# Reading a nanobody interface on a mannose PTS EIIA protein

The surface this nanobody covers is a mostly helical patch on the mannose PTS EIIA protein of Ligilactobacillus equi, where exposed hydrophobic side chains sit among several glutamates. None of these binders has been made or assayed, so all structures and binding effects are predictions.

Target, possibly one domain of the protein: MFAIVIACHGRLAHELMQSSFIIFGEQDDVYALDYLADEDATHLEKKFTTVLNKLSLQQEVLFLTDLYGGQPFMTAQKFVKQKPSQYQLLAGVNLAMLLESYGNRQDIETEYLLTIGREAIEAYEEA

Starting nanobody (VHH): DVQLQASGGGSVQAGGSLRLSCVASQNILRFFTMGWYRQVPGSQRERVALIFRDKAFYAGSVEGRFTISRDNAKNSIYLQMNNLKPEDSAVYYCRALGSGVYWGQGTQVTVSS

Predicted complex (target, then binder):
């Protein structure tokens, strides 16, 4: 079963997690890491290490980040490179992607999460 | 509240086919991710198939054998299960996920060798 680590700029990770719990219910092993305006990369890296040290060595982890190439993404990338068969990393998280990640934590397939996230982005159109 | 009613389970010999149906009480198929999950006693529920808009997704163990589809006019989704194996035996659940998460009652599928 995958643990889920949400890492985003500002308070977005926490607010995404809280909104998802309202809709889906409380979930175990979901962590929100906020990258605040007065923090640097070293502070954020310590937040990642603190969460990952609570997990078993064999624990699979899905990292969900807001912006590709942003600091949360870059920090998660460092950890994925250390355990590339155990850790997975996505950017561009939205509420639909996060909710769907709860649906089957035994078997996370990132392509379907990406498709769900993309398909949830839609303009209103009167047909 | 959304209510989901699953049906179509039963017993079949290996190699056989079954078709599961799930009817939603409201017109939600366009807006929700609909899907089928299954559970063997003592195990967690596992995803079998999902459908969102025109995109379908399958667990590797059922790909090529199972087909999920929808009929918006009947507020229904279906799971066509072909070439059934004993390891497909489980209770099958319909799920809707959108502004809430909703589960149907399980329907038993039993595949004998």
């Amino acid at each position: 079963m995958f643990a889920i680590v949400i890492a985003c700029h500002g308070r977005l990770a926490h607010e995404l997690m809280q909104s998802s719990f309202i809709i889906f219910g409380e979930q175990d092993d979901v962590y929100a890491l906020d990258y605040l305006a007065d923090e640097d990369a070293t502070h954020l890296e310590k937040k990642f290490t603190t969460v990952l040290n609570k997990l078993s060595l064999q624990q699979e982890v899905l990292f969900l980040t807001d912006l590709y190439g942003g600091q949360p993404f870059m920090t998660a990338q460092k950890f994925v490179k250390q355990k590339p068969s155990q850790y997975q990393l996505l950017a561009g998280v939205n509420l639909a992607m996060l909710l769907e990640s709860y649906g089957n934590r035994q078997d996370i397939e990132t392509e379907y999460l990406l498709t769900i996230g993309r398909e949830a982005i839609e303009a209103y159109e009167e047909a | 509240d959304v209510q989901l009613q699953a049906s179509g389970g039963g017993s079949v010999q290996a190699g056989g086919s079954l078709r599961l149906s799930c009817v939603a009480s409201q017109n939600i198929l366009r807006f929700f991710t609909m899907g089928w999950y299954r559970q063997v006693p003592g195990s967690q529920r596992e995803r079998v198939a999902l459908i969102f808009r025109d995109k379908a997704f399958y667990a590797g163990s059922v790909e090529g054998r199972f087909t999920i589809s929808r009929d918006n006019a009947k507020n229904s989704i279906y799971l066509q299960m072909n070439n059934l194996k004993p390891e497909d035996s489980a209770v099958y659940y319909c799920r809707a996920l959108g502004s809430g998460v909703y589960w149907g009652q399980g329907t038993q599928v039993t595949v004998s060798s």

Numbering runs sequentially along each chain, without an antibody scheme. The binder's CDR2 lies along target Y112 through E122, its CDR3 reaches target F24, L99 and E100, and its framework meets the area around target G103. Every swap is in the binder, and each variant is built on and compared with the incumbent, the best design so far.

## L50N, F57L and L97M

Predicted affinity is far lower, and the variant cannot be placed reliably on the target. In the incumbent, CDR2's L50 and F57 share target Y112, while CDR3's L97 rests against target F24, L99 and E100. Disturbing two hydrophobic patches at once may be too much.

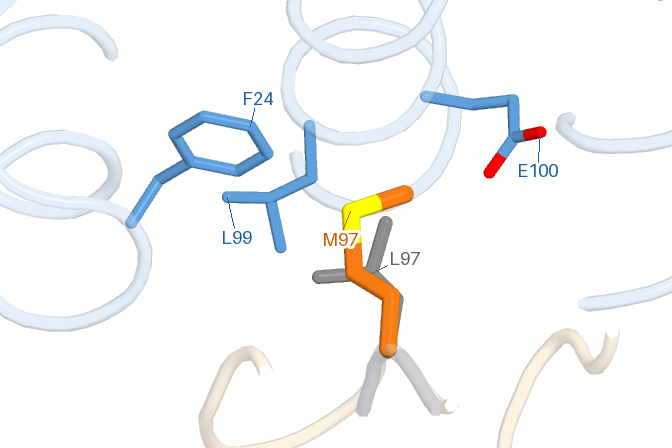
L97M beside target F24, L99 and E100, with the old side chain gray, the new one orange and target residues blue. Throughout, dashed lines are the polar contacts of just the one model drawn; only those that persist from model to model count as bonds in the text.

## T33S and V101I

This pair underperforms in silico. S33 in CDR1 gains a hydrogen bond to target E100, and I101 in CDR3 keeps valine's contact with target F24. Binder K55 gains a salt bridge to target E119, but contacts with target N104, Q106 and T115 disappear, which may outweigh the gains.

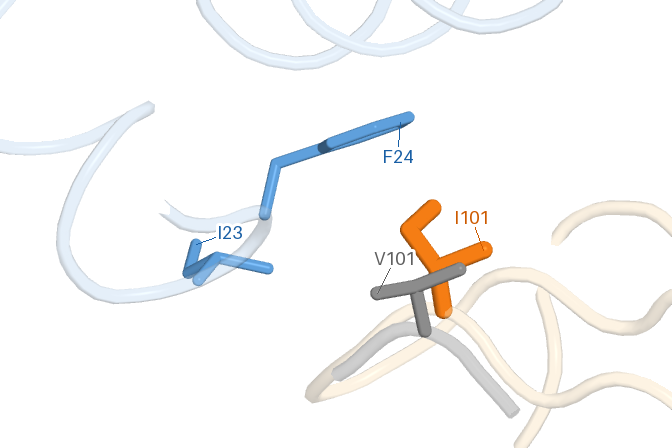
V101I near target I23 and F24.

## F52W, R53Q and K55L

These CDR2 swaps are predicted to be very harmful, leaving the binding mode uncertain. Binder F52 normally sits against target I116, E119 and A120, where tryptophan may be too bulky. The other swaps remove positive charges from an acidic stretch, including binder R53's salt bridge to target E122.

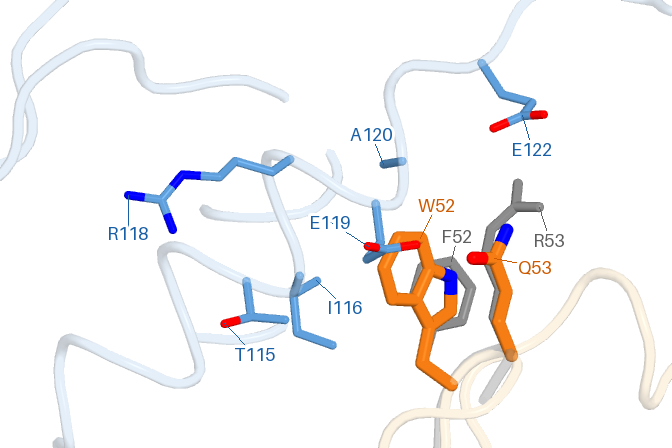
F52W and R53Q laid onto the earlier design's pose, along target T115, I116 and R118 through E122.

## L50T and V101T

Predicted affinity is about unchanged. Binder T50 hydrogen-bonds to target Y112 in place of leucine's packing, and T101 bonds to the backbone of target I23 while still touching F24. Contacts come and go elsewhere, and the exchange appears to break even.

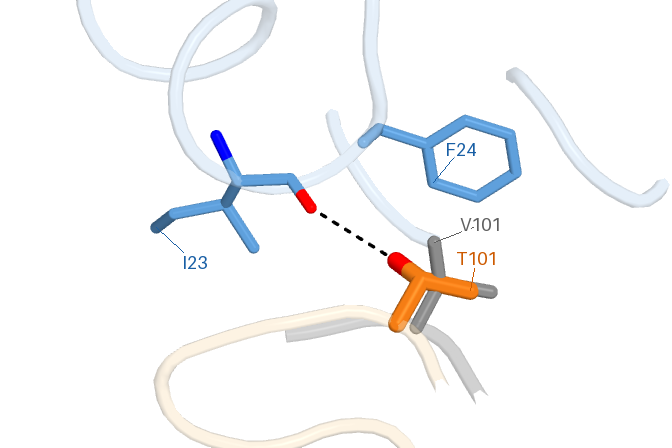
V101T beside target I23 and F24.

## F57T and G100L

The variant is predicted to bind much worse, with no dependable docking. Threonine cannot match the coverage that binder F57's ring gives target Y112 and T115. Binder G100 only grazes target I23, though a leucine there could hinder CDR3's shape.

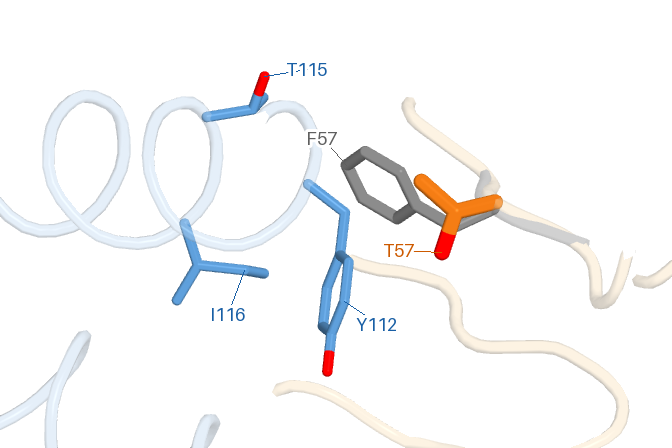
F57T laid onto the earlier design's pose, near target Y112, T115 and I116.

## Y58W, R95S and G98N

Together these are predicted to destabilize the complex severely, and no trustworthy arrangement emerges. CDR3 gives up R95's salt bridge to target E100. Binder Y58 and G98 are peripheral in the incumbent, so any harm from replacing them might come through loop shape. The three effects cannot be separated.

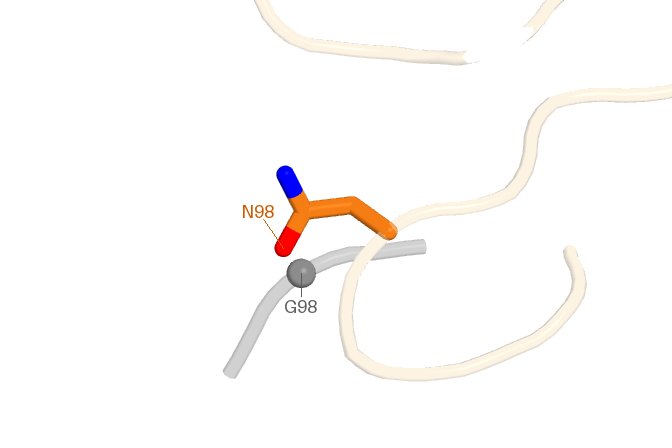
G98N, with no target residue close enough to be drawn.

## F52P, F57P and R95Q

Predicted affinity drops sharply, and the placement is unresolved. Besides losing the R95 salt bridge, the binder loses both CDR2 rings covering the target helix from Y112 to A120. Prolines also restrict the backbone and could distort the strands presenting this face.

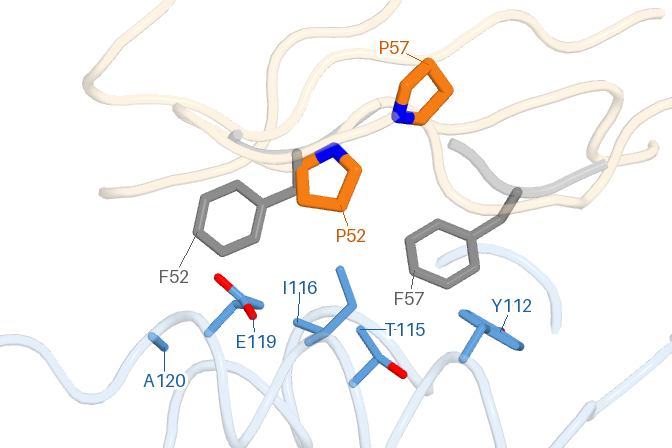
F52P and F57P laid onto the earlier design's pose, by target Y112, T115, I116, E119 and A120.

## K55P and R95L

This variant badly underperforms in silico, without a credible complex. Binder K55 normally lies against target T115 and E119, and proline shortens that reach while constraining CDR2. With R95 also gone, the binder has less positive charge to offer an acidic surface.

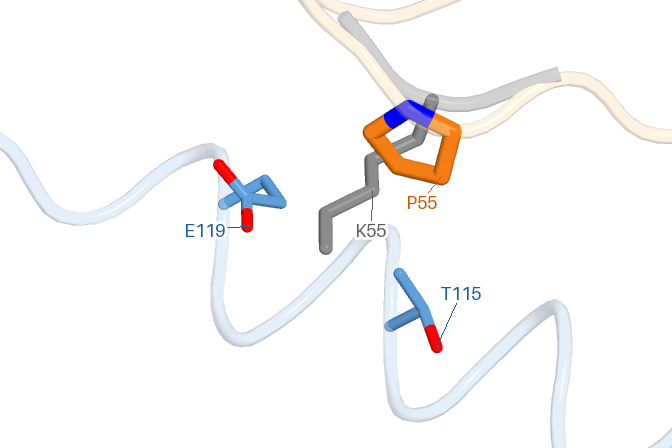
K55P near target T115 and E119.

## R95N and L97M

Binding is predicted to be far worse, again with no reliable placement. Both CDR3 residues touch target E100 in the incumbent. Removing the salt bridge while making its hydrophobic neighbor more flexible may loosen this region, but neither swap is tested alone.

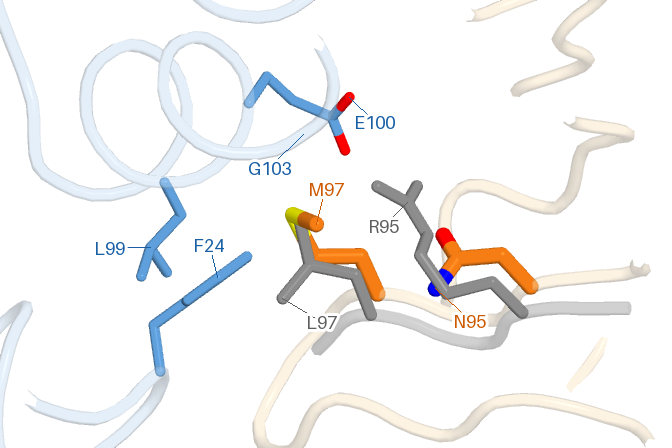
L97M and R95N around target F24, L99, E100 and G103.

## G98S and S99G

Moving this CDR3 glycine along by one position is predicted to be harmful. Both positions only brush target I23, before and after. Binder F32 gains packing while F52 loses target A120 and K55 loses target T115, so the cost may be indirect.

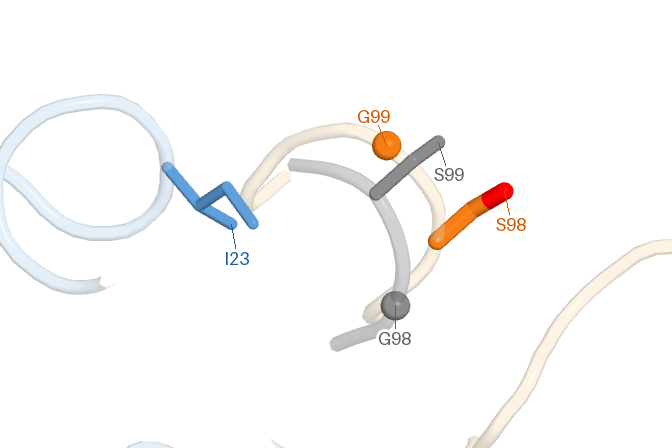
G98S and S99G near target I23.

## T33D, L97V and G100T

Predicted affinity is much lower, and the model cannot settle on a binding mode. Aspartate at binder position 33 would put a negative charge near target E100. Valine also shortens the side chain that reaches from CDR3 to target F24 and L99. Either could contribute, as could the lost glycine.

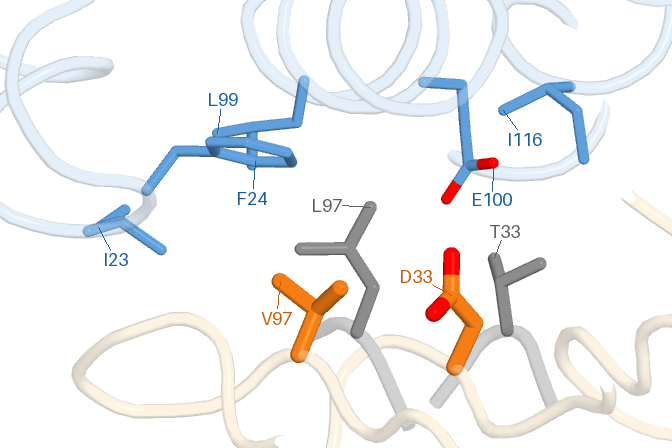
L97V and T33D among target I23, F24, L99, E100 and I116.

## L97N and G100R

The pair is predicted to bind worse. Binder N97 trades hydrophobic packing for hydrogen bonding to target E100, while R100 merely skims target F24. The nanobody repositions and loses framework contacts with target N104 and Q106. The new polar contacts apparently do not compensate.

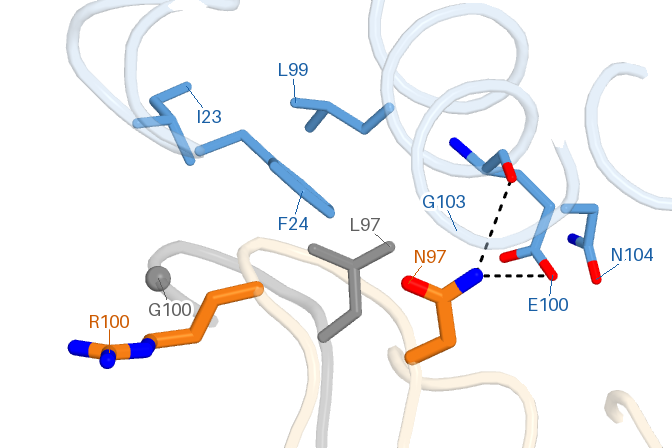
L97N and G100R near target I23, F24, L99, E100, G103 and N104.

## K55R and S99D

These swaps are predicted to be harmless, with no real gain. Binder R55 forms a salt bridge to target E119 but gives up T115, which looks like an even trade. D99 stays at the margin near target I23, so the starting design remains the incumbent.

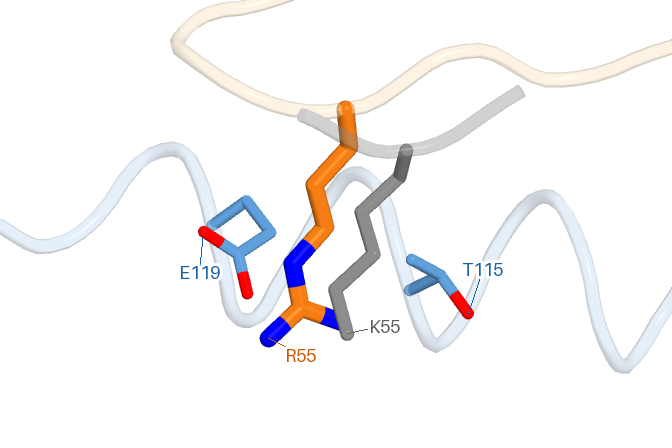
K55R beside target T115 and E119.

## T33S, R53K and S99D

Predicted affinity is higher, and all three swaps carry forward. Binder S33 hydrogen-bonds to target E100, and K53 preserves arginine's bond to the target E119 backbone and salt bridge to E122. D99 remains peripheral.

Elsewhere, binder K55 forms a salt bridge to target E119 and V101 makes a backbone hydrogen bond with target I23, though some packing is lost. T33S and S99D have both appeared in variants that did not improve, so the benefit may depend on the combination.

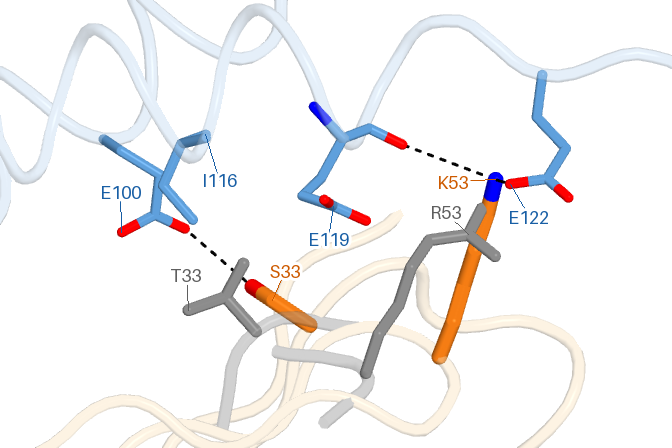
R53K and T33S with target E100, I116, E119 and E122.

## K53N and L97I

This variant underperforms the new incumbent in silico. Binder N53 keeps the hydrogen bond to the target E119 backbone but loses packing and the salt bridge at E122. I97 still touches target F24, making the missing positive charge the likelier cause.

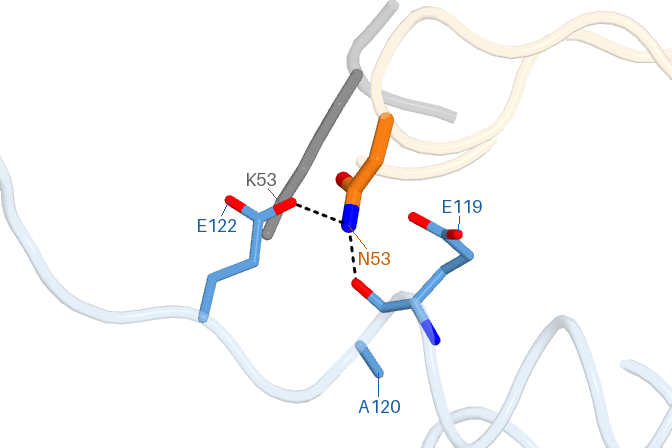
K53N near target E119, A120 and E122.

## F32I and G100A

The pair is predicted to be helpful and joins the incumbent. In CDR1, F32's marginal contact with target L99 gives way to an isoleucine with no consistent target partner. Binder A100, like the glycine, only brushes target I23. The contacts do not explain this gain.

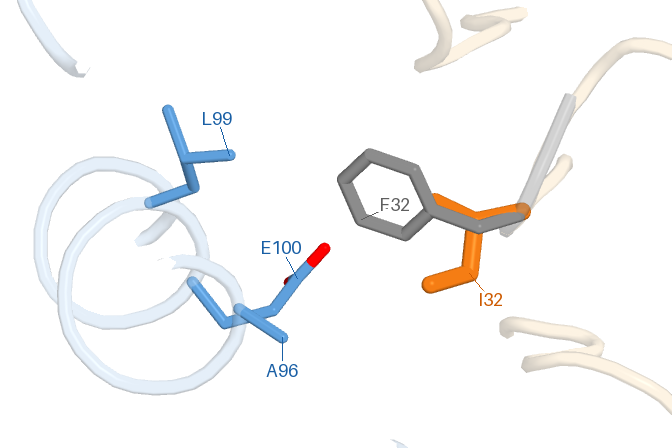
F32I near target A96, L99 and E100.

## R95S and V101I

These swaps are predicted to stabilize the complex, and both are kept. Binder S95 has no lasting target contact, but framework R47 leaves target E109 and Y112 and takes over the salt bridge to E100, also bonding to its backbone. Binder I101 retains the contacts with target I23 and F24, and Q44 picks up target M1.

Both swaps appeared earlier in losing variants, so context matters. R95 is dispensable here, plausibly because another arginine can serve target E100.

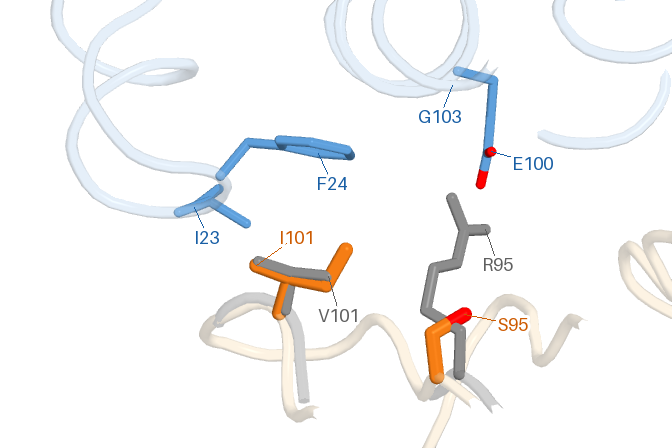
V101I and R95S with target I23, F24, E100 and G103.

## S33G and L50F

Predicted affinity is far lower. Binder G33 cannot make serine's hydrogen bond to target E100. F50 keeps leucine's current contact with E100 and adds target I116, but binder F52 loses target A96 and E100, and Y37 loses target G103. Despite gains at target Y112 and E119, the larger ring may be crowding its neighbors.

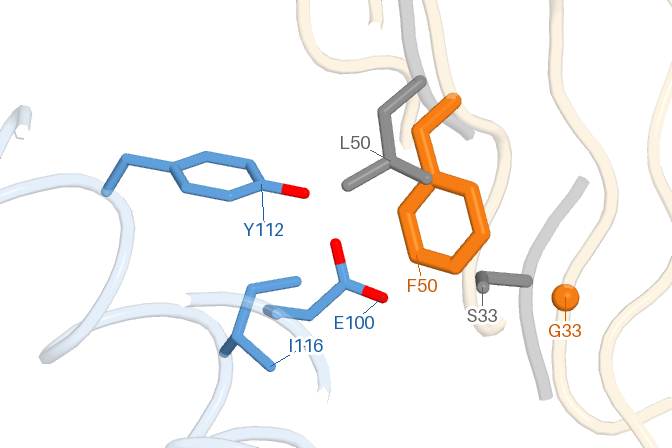
L50F and S33G near target E100, Y112 and I116.

## F57Y, L97D and G98H

The variant is predicted to bind far worse, and its position on the target is uncertain. It adds a hydroxyl to the binder ring covering target Y112, T115 and I116, puts a charge where binder L97 meets target L99, and replaces a CDR3 glycine. An aspartate between hydrophobic and acidic target residues seems the least suitable, though it is not isolated.

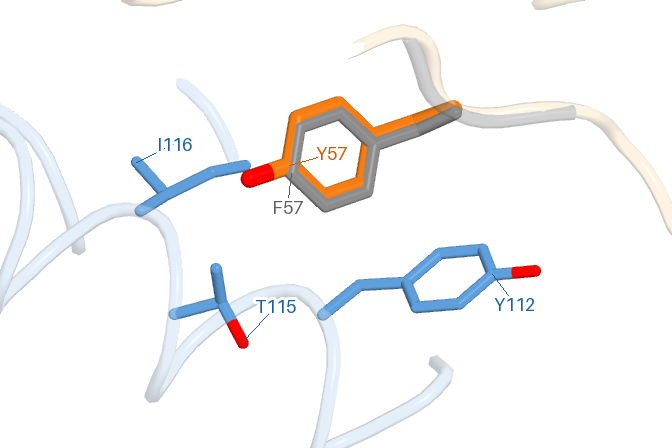
F57Y laid onto the earlier design's pose, by target Y112, T115 and I116.

## What this target wants from a binder

The best design carries F32I, T33S, R53K, R95S, S99D, G100A and V101I. It is predicted to bind far better than the start, with moderate confidence in the modelled interface.

Final nanobody: DVQLQASGGGSVQAGGSLRLSCVASQNILRFISMGWYRQVPGSQRERVALIFKDKAFYAGSVEGRFTISRDNAKNSIYLQMNNLKPEDSAVYYCSALGDAIYWGQGTQVTVSS

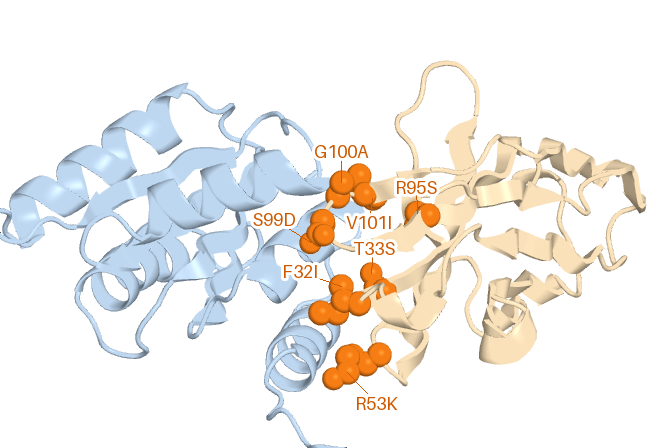
The final complex, with the target pale blue, the binder pale orange and side chains that differ from the start as orange spheres.

The predictions favor a hydrophobic center, with binder F52 against target A96, I116 and A120, and F57 over target Y112, T115 and I116. In CDR3, they favor leucine at 97 against target L99 and a branched residue at 101 that touches target F24 while its backbone bonds to I23.

Around that center, they favor partners for the target's glutamates: a small hydroxyl at binder 33 and framework R47 for E100, a positive residue at 53 for E122, and lysine or arginine at 55 beside E119. Binder position 95 can be small when R47 supplies the charge.

They disfavor prolines in CDR2, a bulky ring at binder 50, acidic residues near target E100, and replacing binder F52, F57, L97 or G98. Every variant combines several swaps, so these preferences are inferences from combinations.